Side-chain replacements in a minibinder against a Zoogloea HPt domain

The site on the HPt domain-containing protein from Zoogloea posed a problem of mixed chemistry: its helices set aliphatic and aromatic side chains beside glutamates, histidines and arginine, and a binder had to accommodate them all on one surface. The starting design was a helical minibinder of 78 residues. All structures and binding outcomes described here were computed, and none was measured.

Target sequence: MSWVTDAFAVLFRHAEDRLTLDELDELSNLAGVASEEAQNLSHICEGLAGLVLADGGSEGPGAGNFQSAASVADLLSHLAHSLDVISGMIDAGQAAQHRAQVLRDQEVPE

Starting binder: MDDFLKRADRIDLMFIRFLSILLRGILKSGKPSPEELEVVEKIERLIRKQLKSGVDEEAFDELQKAAEELLEIIEKKK

A model of the two together, with the target as the first chain:
């Protein structure tokens, strides 16, 4: 299911000893941006829930923003993919942050 | 709906940047095999194309498949 998350974990394990502090910090920063995007998606989902409730009094098409099963399926597929990417970036970025801190704690500038 | 799709595109671009950084680390890991180099070069071409042209769903699917191929090659080396 979460192939992006698994892929990033494996790729990071193979790369982590070769990444510079700057590169590790860049991965950590991207995880922070991913966390911000998760908050943005949460707000969008709250708005979509409101629209679904407005349509929920009618089963007919054309009463609101969700006119077909295909449109809903497409939206949910995009959401699932986006959440997988966010999860993978957060997990691997947190590992990168931890690795960067280990290097800094050793106080051996590279 | 339109706001969501814009966010999904942004997230896909972030995925591409993240993958690019990881690939740099992997290439530094030693002497990659010819098989690994071939797949990494394919991934780099796909990344470069999407960064220039914007996210294309078909090209993104190809990128995912290539990343899975690379993972299989890496896991075999163990």
């Amino acid at each position: 299911m979460s192939w992006v998350t698994d892929a990033f974990a494996v790729l990071f394990r193979h790369a982590e000893d070769r990444l510079t502090l700057d590169e590790l910090d860049e991965l950590s920063n991207l995880a922070g941006v991913a966390s911000e995007e998760a908050q943005n998606l949460s707000h969008i989902c709250e708005g979509l829930a409101g629209l679904v409730l407005a349509d929920g009094g009618s089963e007919g098409p054309g009463a609101g923003n969700f006119q077909s099963a295909a449109s809903v399926a497409d939206l949910l597929s995009h959401l699932a993919h986006s959440l997988d990417v966010i999860s993978g970036m957060i997990d691997a970025g947190q590992a990168a942050q931890h690795r960067a801190q280990v290097l800094r704690d050793q106080e051996v500038p590279e | 709906m339109d706001d969501f799709l814009k966010r999904a595109d942004r997230i896909d671009l972030m995925f591409i940047r993240f993958l690019s950084i990881l690939l740099r680390g992997i290439l530094k890991s030693g002497k990659p095999s010819p098989e690994e180099l071939e797949v990494v070069e394919k991934i780099e071409r796909l990344i470069r194309k999407q960064l220039k042209s914007g996210v294309d769903e078909e090209a993104f699917d190809e990128l995912q498949k290539a990343a899975e191929e690379l993972l299989e090659i890496i896991e075999k080396k163990k």

Each step made one or more replacements in the best binder so far, called the reference, and was compared with it.

Step 1. Gly25Val had a negative predicted effect and was dropped. In the binder's first helix, Gly25 lay just within reach of target Ala15, Arg18 and Leu19. With valine, no reliable complex was obtained, possibly because this close approach left no room for a branched side chain.

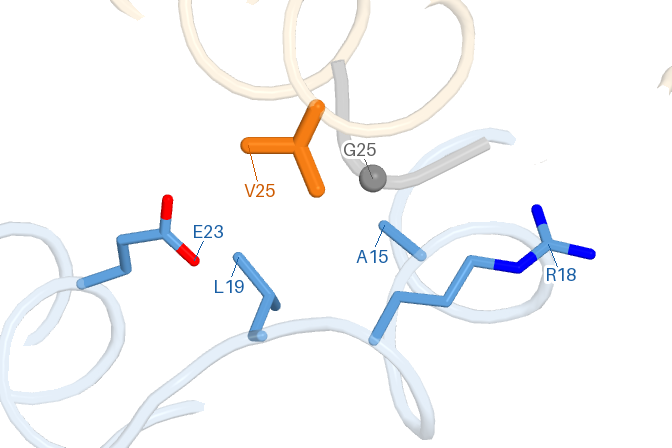
Gly25Val near target Ala15, Arg18 and Leu19, with the old residue in gray, the new one in orange and target residues in blue. Only one of the repeated predictions is pictured each time, with dashes for its possible hydrogen bonds; the discussion ignores those that don't recur across predictions.

Step 2. For Arg7Lys the predicted effect was neutral, and arginine stayed. This first-helix arginine formed a salt bridge with target Glu37 and rested against Asn40 and Ile44. Lysine retained only the Ile44 contact, suggesting that the salt bridge contributed little.

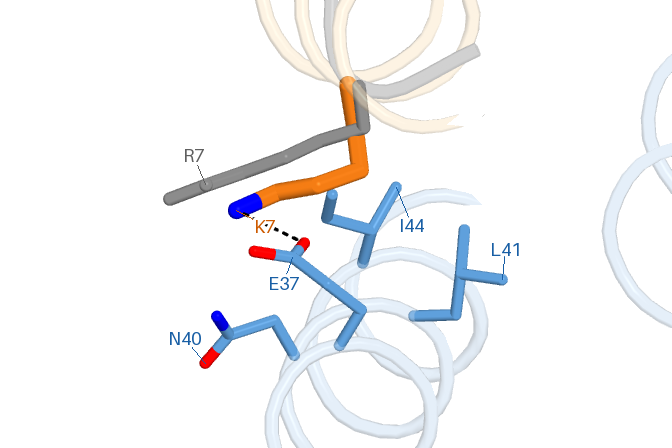
Arg7Lys beside target Glu37, Asn40 and Ile44.

Step 3. Ile26Tyr gave a positive predicted effect and entered the reference. Isoleucine, late in the first helix, touched target Leu11. Tyrosine kept that contact and reached target His14, while binder Leu23 also settled against Leu11. The longer aromatic side chain probably covered this partly polar patch more fully.

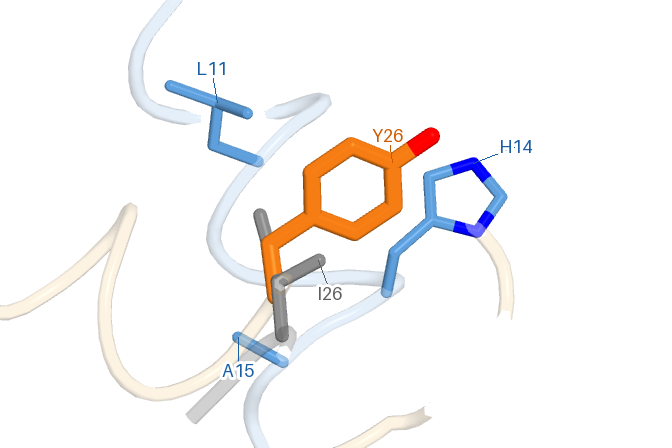
Ile26Tyr with target Leu11, His14 and Ala15.

Step 4. Met1Tyr, Ile11Lys and Gln64Ser together had a strongly negative predicted effect and were discarded. Binder Met1 had touched target Phe66, and Gln64 in the third helix had met target Trp3 and hydrogen-bonded to His81. Binder Ile11 had sat among target Glu37, Leu41, Ser82, Val85 and Ile86. The variant could not be placed with confidence. Burying lysine's charge in that largely nonpolar pocket was a likely cause, although no replacement was tested alone.

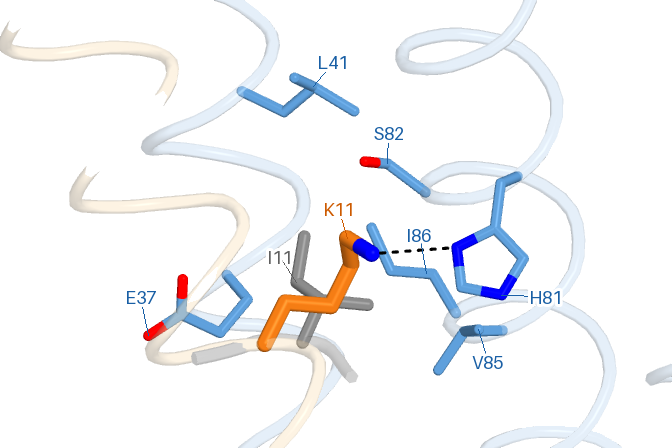
Ile11Lys among target Glu37, Leu41, Val85 and Ile86.

Step 5. The predicted effect of Glu57Gly was neutral, leaving the reference unchanged. The third-helix glutamate only grazed target His78, and glycine made no lasting contact, so there was apparently little to lose.

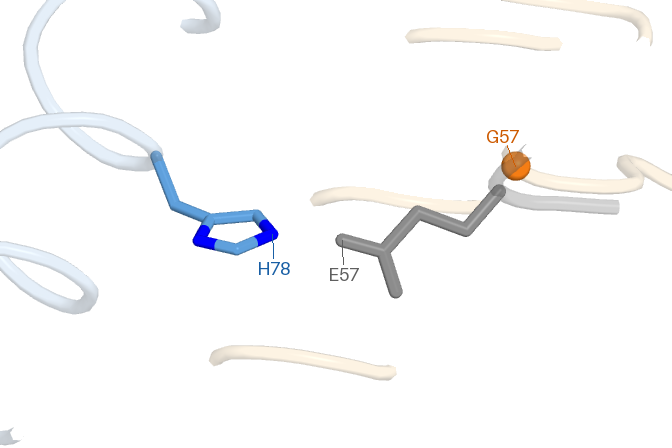
Glu57Gly near target His78.

Step 6. With Met14Leu the predicted effect was positive, and leucine was carried forward. From the middle of the first helix, methionine had contacted target Val33, Ala34, Glu37 and Met89. Leucine kept the nonpolar partners but not Glu37, while binder Arg17 gained contact with target Leu30 and binder Leu22 with target Leu27. A shorter, less flexible side chain may have helped the helix seat itself.

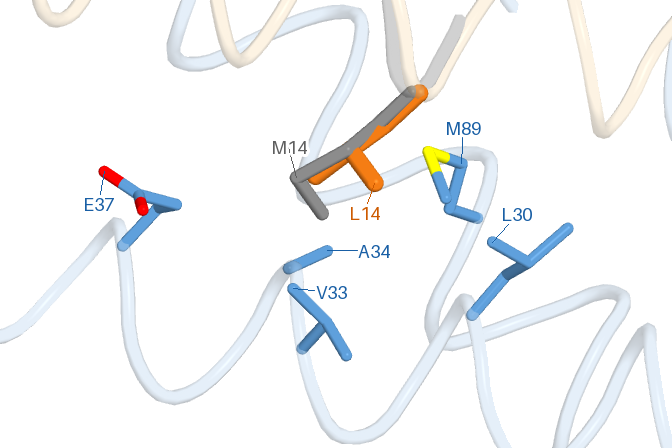
Met14Leu beside target Val33, Ala34, Glu37 and Met89.

Step 7. Ala8Val was neutral in the prediction and was not kept. Alanine in the first helix scarcely reached target Ser82, whereas valine leaned on target His78. The added contact brought no evident benefit.

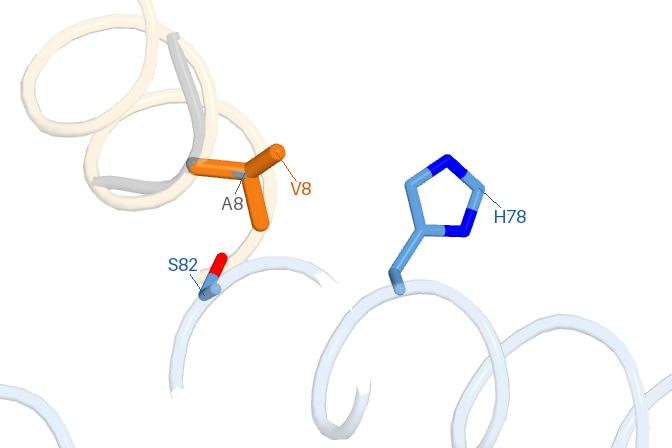
Ala8Val with target His78 and Ser82.

Step 8. Arg7Tyr produced a neutral predicted effect, so arginine remained. Tyrosine exchanged the salt bridge to target Glu37 for a hydrogen bond to its backbone and lay against Glu37, Asn40, Leu41 and Ile44. Elsewhere, binder Met1 shifted from target Leu75 to Asn65, and binder Glu68 hydrogen-bonded to target Trp3. Position 7 seemed not to require a charge.

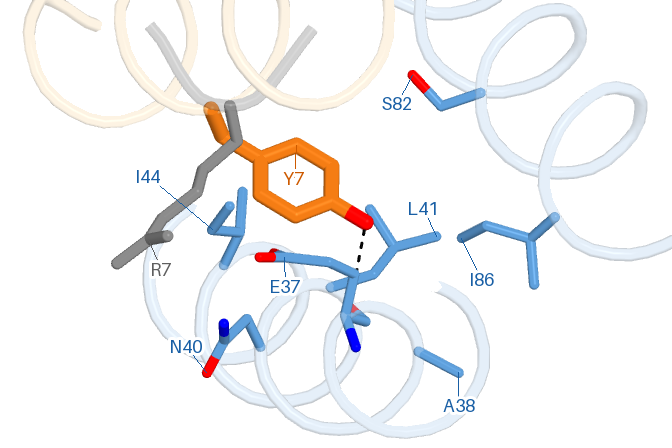
Arg7Tyr among target Glu37, Asn40, Leu41 and Ile44.

Step 9. For Phe60Trp the predicted effect was negligible, and the reference stood. Phenylalanine in the third helix touched target His81, and the larger indole also reached Trp3, Val4 and Val85. Polar contacts were rearranged too: new hydrogen bonds formed to target His78 and His81, but binder Asp12 lost its bond to His81 and binder Arg24 its salt bridge to target Glu23. Gains and losses may have cancelled.

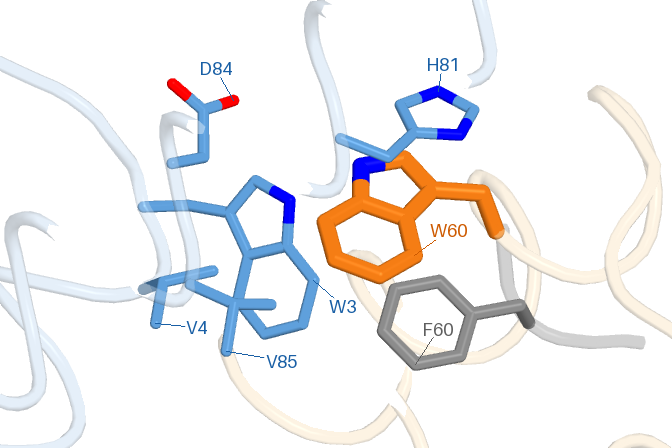
Phe60Trp near target Trp3, Val4, His81 and Val85, with the old binder laid onto the new pose.

Step 10. Glu75Gln had a neutral predicted effect and was set aside. Near the end of the third helix, glutamate only brushed target Val10 and Arg13, and glutamine had no persistent partner. This peripheral charge appeared dispensable.

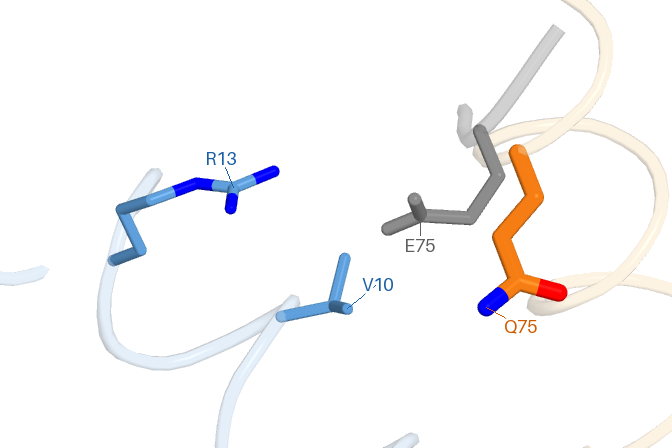
Glu75Gln near target Val10 and Arg13.

Step 11. The combination of Phe4Tyr, Leu22Met and Lys31Tyr had a negative predicted effect and was not adopted. Binder Tyr4 kept phenylalanine's contacts with target Leu41, Ile44, Leu75, His78 and Leu79, adding hydrogen bonds to Ser82 and the backbone of His78 and Leu79. Binder Met22 retained leucine's partners, target Phe8, Leu11, Phe12 and Leu27, and loop position 31 still touched target His14. The contacts did not explain the decline. Burying a hydroxyl may have cost more than its bonds repaid, but the replacements were not separated.

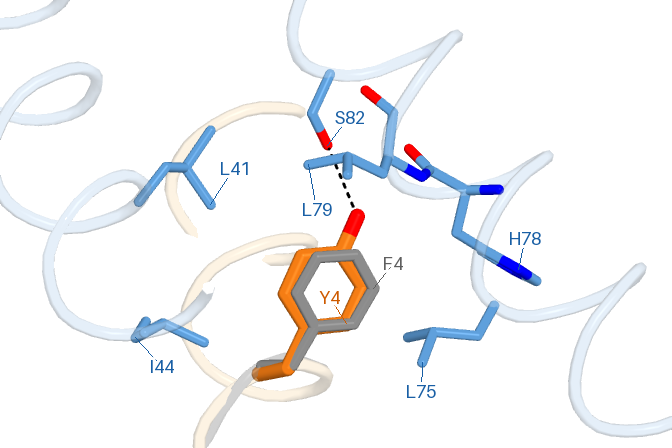
Phe4Tyr among target Leu41, Ile44, His78, Leu79 and Ser82.

Step 12. Leu19Ile was negative in its predicted effect, and leucine stayed. Both side chains reached from the first helix to target Phe8, and isoleucine added Leu11, while binder Arg24 lost its salt bridge to target Glu23. Branching next to the backbone may have suited the helix less well, though the contacts offered no clear answer.

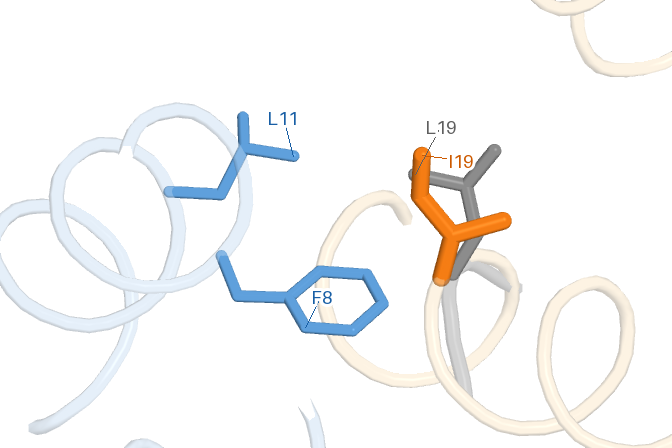
Leu19Ile beside target Phe8 and Leu11.

Step 13. For Ile21His, Ser29Glu and Ile74Val, the joint predicted effect was strongly negative, and none was kept. Binder Ile21 had lain against target Glu23, Glu26 and Leu27, whereas histidine left Glu23 and hydrogen-bonded to Glu26. Binder Glu29 lost serine's faint contacts with target His14 and Arg18, and position 74 shifted from target Val10 to His14. Binder Leu14, Leu23 and Arg24 also lost contacts, despite gains elsewhere. Added polarity along the first helix may have disturbed its fit, but no single replacement could be blamed.

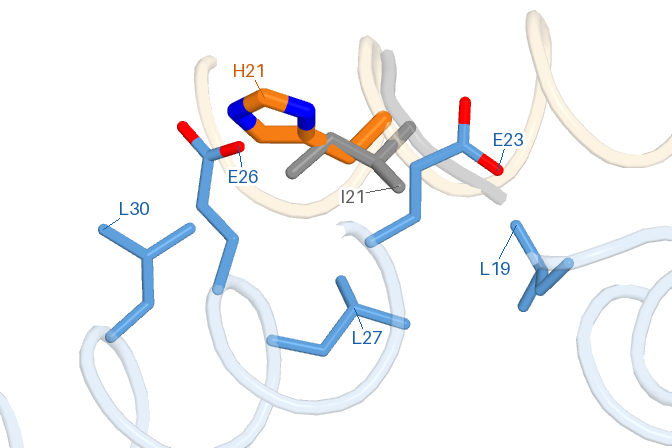
Ile21His with target Glu23, Glu26 and Leu27.

Step 14. Phe60Arg gave a negative predicted effect and was rejected. Arginine still touched target His81 and added a hydrogen bond to His78, but binder Glu57 came close to the like-charged target Asp74, and binder Glu68 lost contact with target Trp3. Since tryptophan had been tolerated, the position seemed to prefer an aromatic ring to a charge.

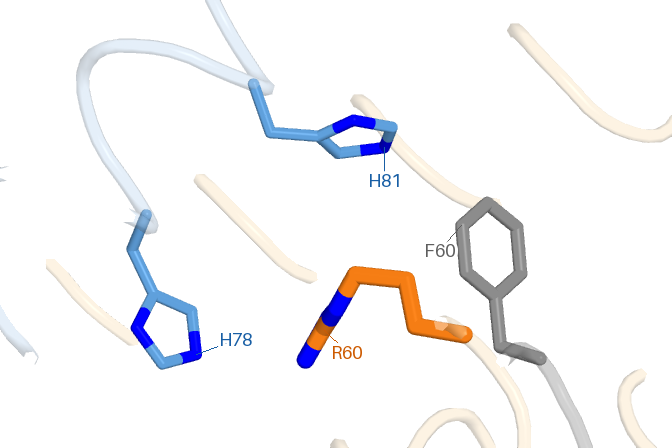
Phe60Arg beside target His78 and His81.

Step 15. Phe15Met, Phe18Met and Ser29Thr together had a strongly positive predicted effect and all entered the reference. Binder Met15 kept phenylalanine's contacts with target Val4, Phe8 and Val85 and added Trp3. Binder Met18 occupied the same pocket as the former ring, among target Phe8, Leu27, Leu30, Met89 and Ala92, while Thr29, like serine, only skimmed the target. Binder Phe60 and Gln64 also gained interactions with target Trp3, although some contacts elsewhere, including binder Arg24's salt bridge, disappeared. Flexible methionines may have fitted the nonpolar center better than rigid rings, but the credit belonged to the set.

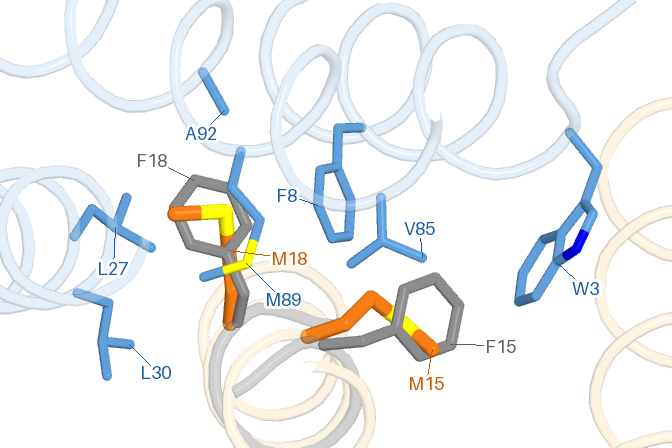
Phe18Met and Phe15Met among target Trp3, Phe8, Leu27, Leu30, Val85 and Met89.

Step 16. The predicted effect of Met15Glu was strongly negative, so methionine remained. Glutamate still touched target Trp3 and Val85 and hydrogen-bonded to His81, but gave up Val4 and Phe8. Binder Leu19 also lost contact with target Phe8. The hydrogen bond probably could not compensate for placing a carboxylate in nonpolar surroundings.

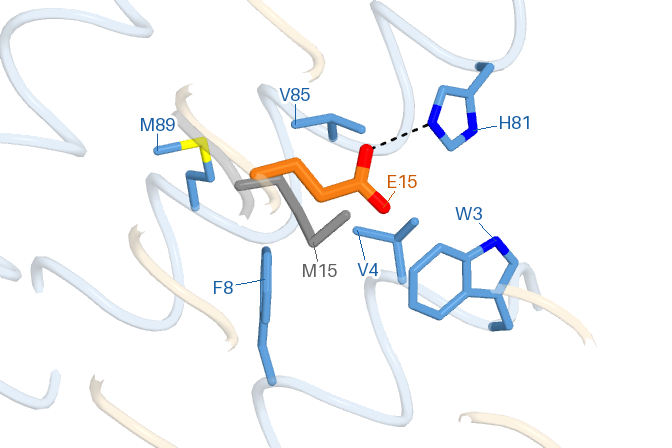
Met15Glu among target Trp3, Val4, Phe8, His81 and Val85.

Step 17. Ala67Val had a neutral predicted effect and was not retained. Both residues met target Trp3 from the third helix, so the extra bulk found no new partner, while binder Leu23 slipped away from target Leu11.

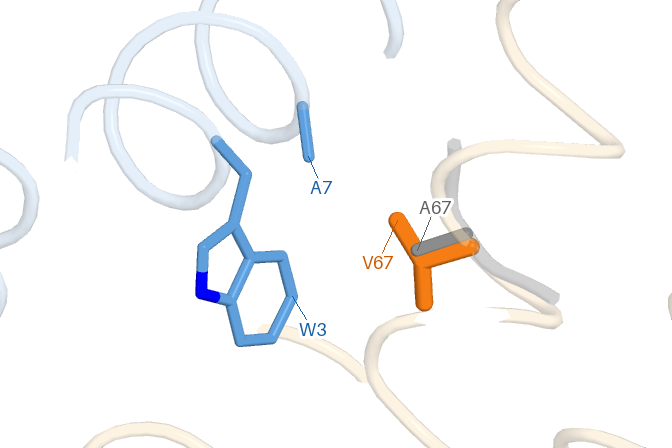
Ala67Val near target Trp3 and Ala7.

Step 18. With Lys49Ile the predicted effect was neutral, and lysine stayed. Neither side chain at this second-helix position made sustained contact with the target, which probably explained the indifference.

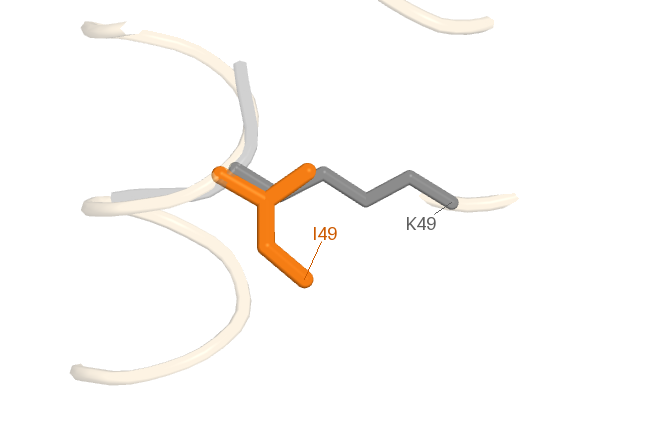
Lys49Ile, with no target residue close enough to be drawn.

The best design was the reference from step 15, carrying Met14Leu, Phe15Met, Phe18Met, Ile26Tyr and Ser29Thr. Its predicted binding was far better than that of the start, and its interface was modelled with confidence.

Final binder: MDDFLKRADRIDLLMIRMLSILLRGYLKTGKPSPEELEVVEKIERLIRKQLKSGVDEEAFDELQKAAEELLEIIEKKK

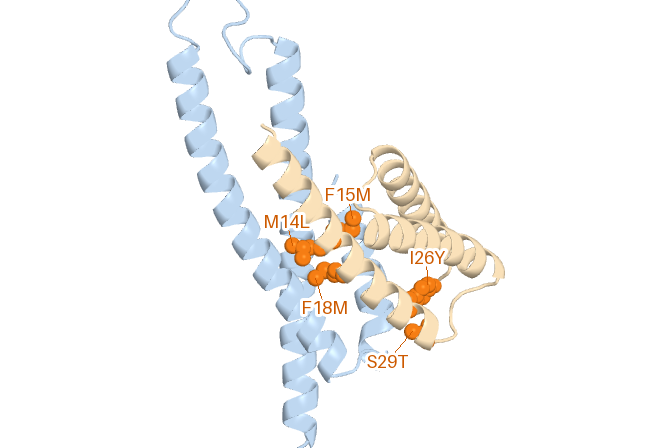
The final complex, with the target in pale blue, the binder in pale orange and side chains that differ from the start as orange spheres.

Overall, the predictions favored a nonpolar face on the binder's first helix, carried by Phe4, Ile11, Leu14, Met15, Met18, Leu19, Ile21 and Leu22. They preferred leucine at 14 against target Val33 and Met89, and tyrosine at 26 across target Leu11 and His14. Flexible methionines at 15 and 18, around target Phe8, were favored as a set with binder Thr29. The third helix covered target Trp3 and His81, with an aromatic residue preferred to arginine at 60.

The predictions argued against valine in place of binder Gly25, isoleucine at 19 and a negative charge at 15. More polar residues at 4, 11 and 21 were also suspect, though only from combined replacements. Positions 7, 8, 49, 57, 67 and 75 tolerated what was tried, and extra hydrogen bonds or contacts did not by themselves improve predicted binding.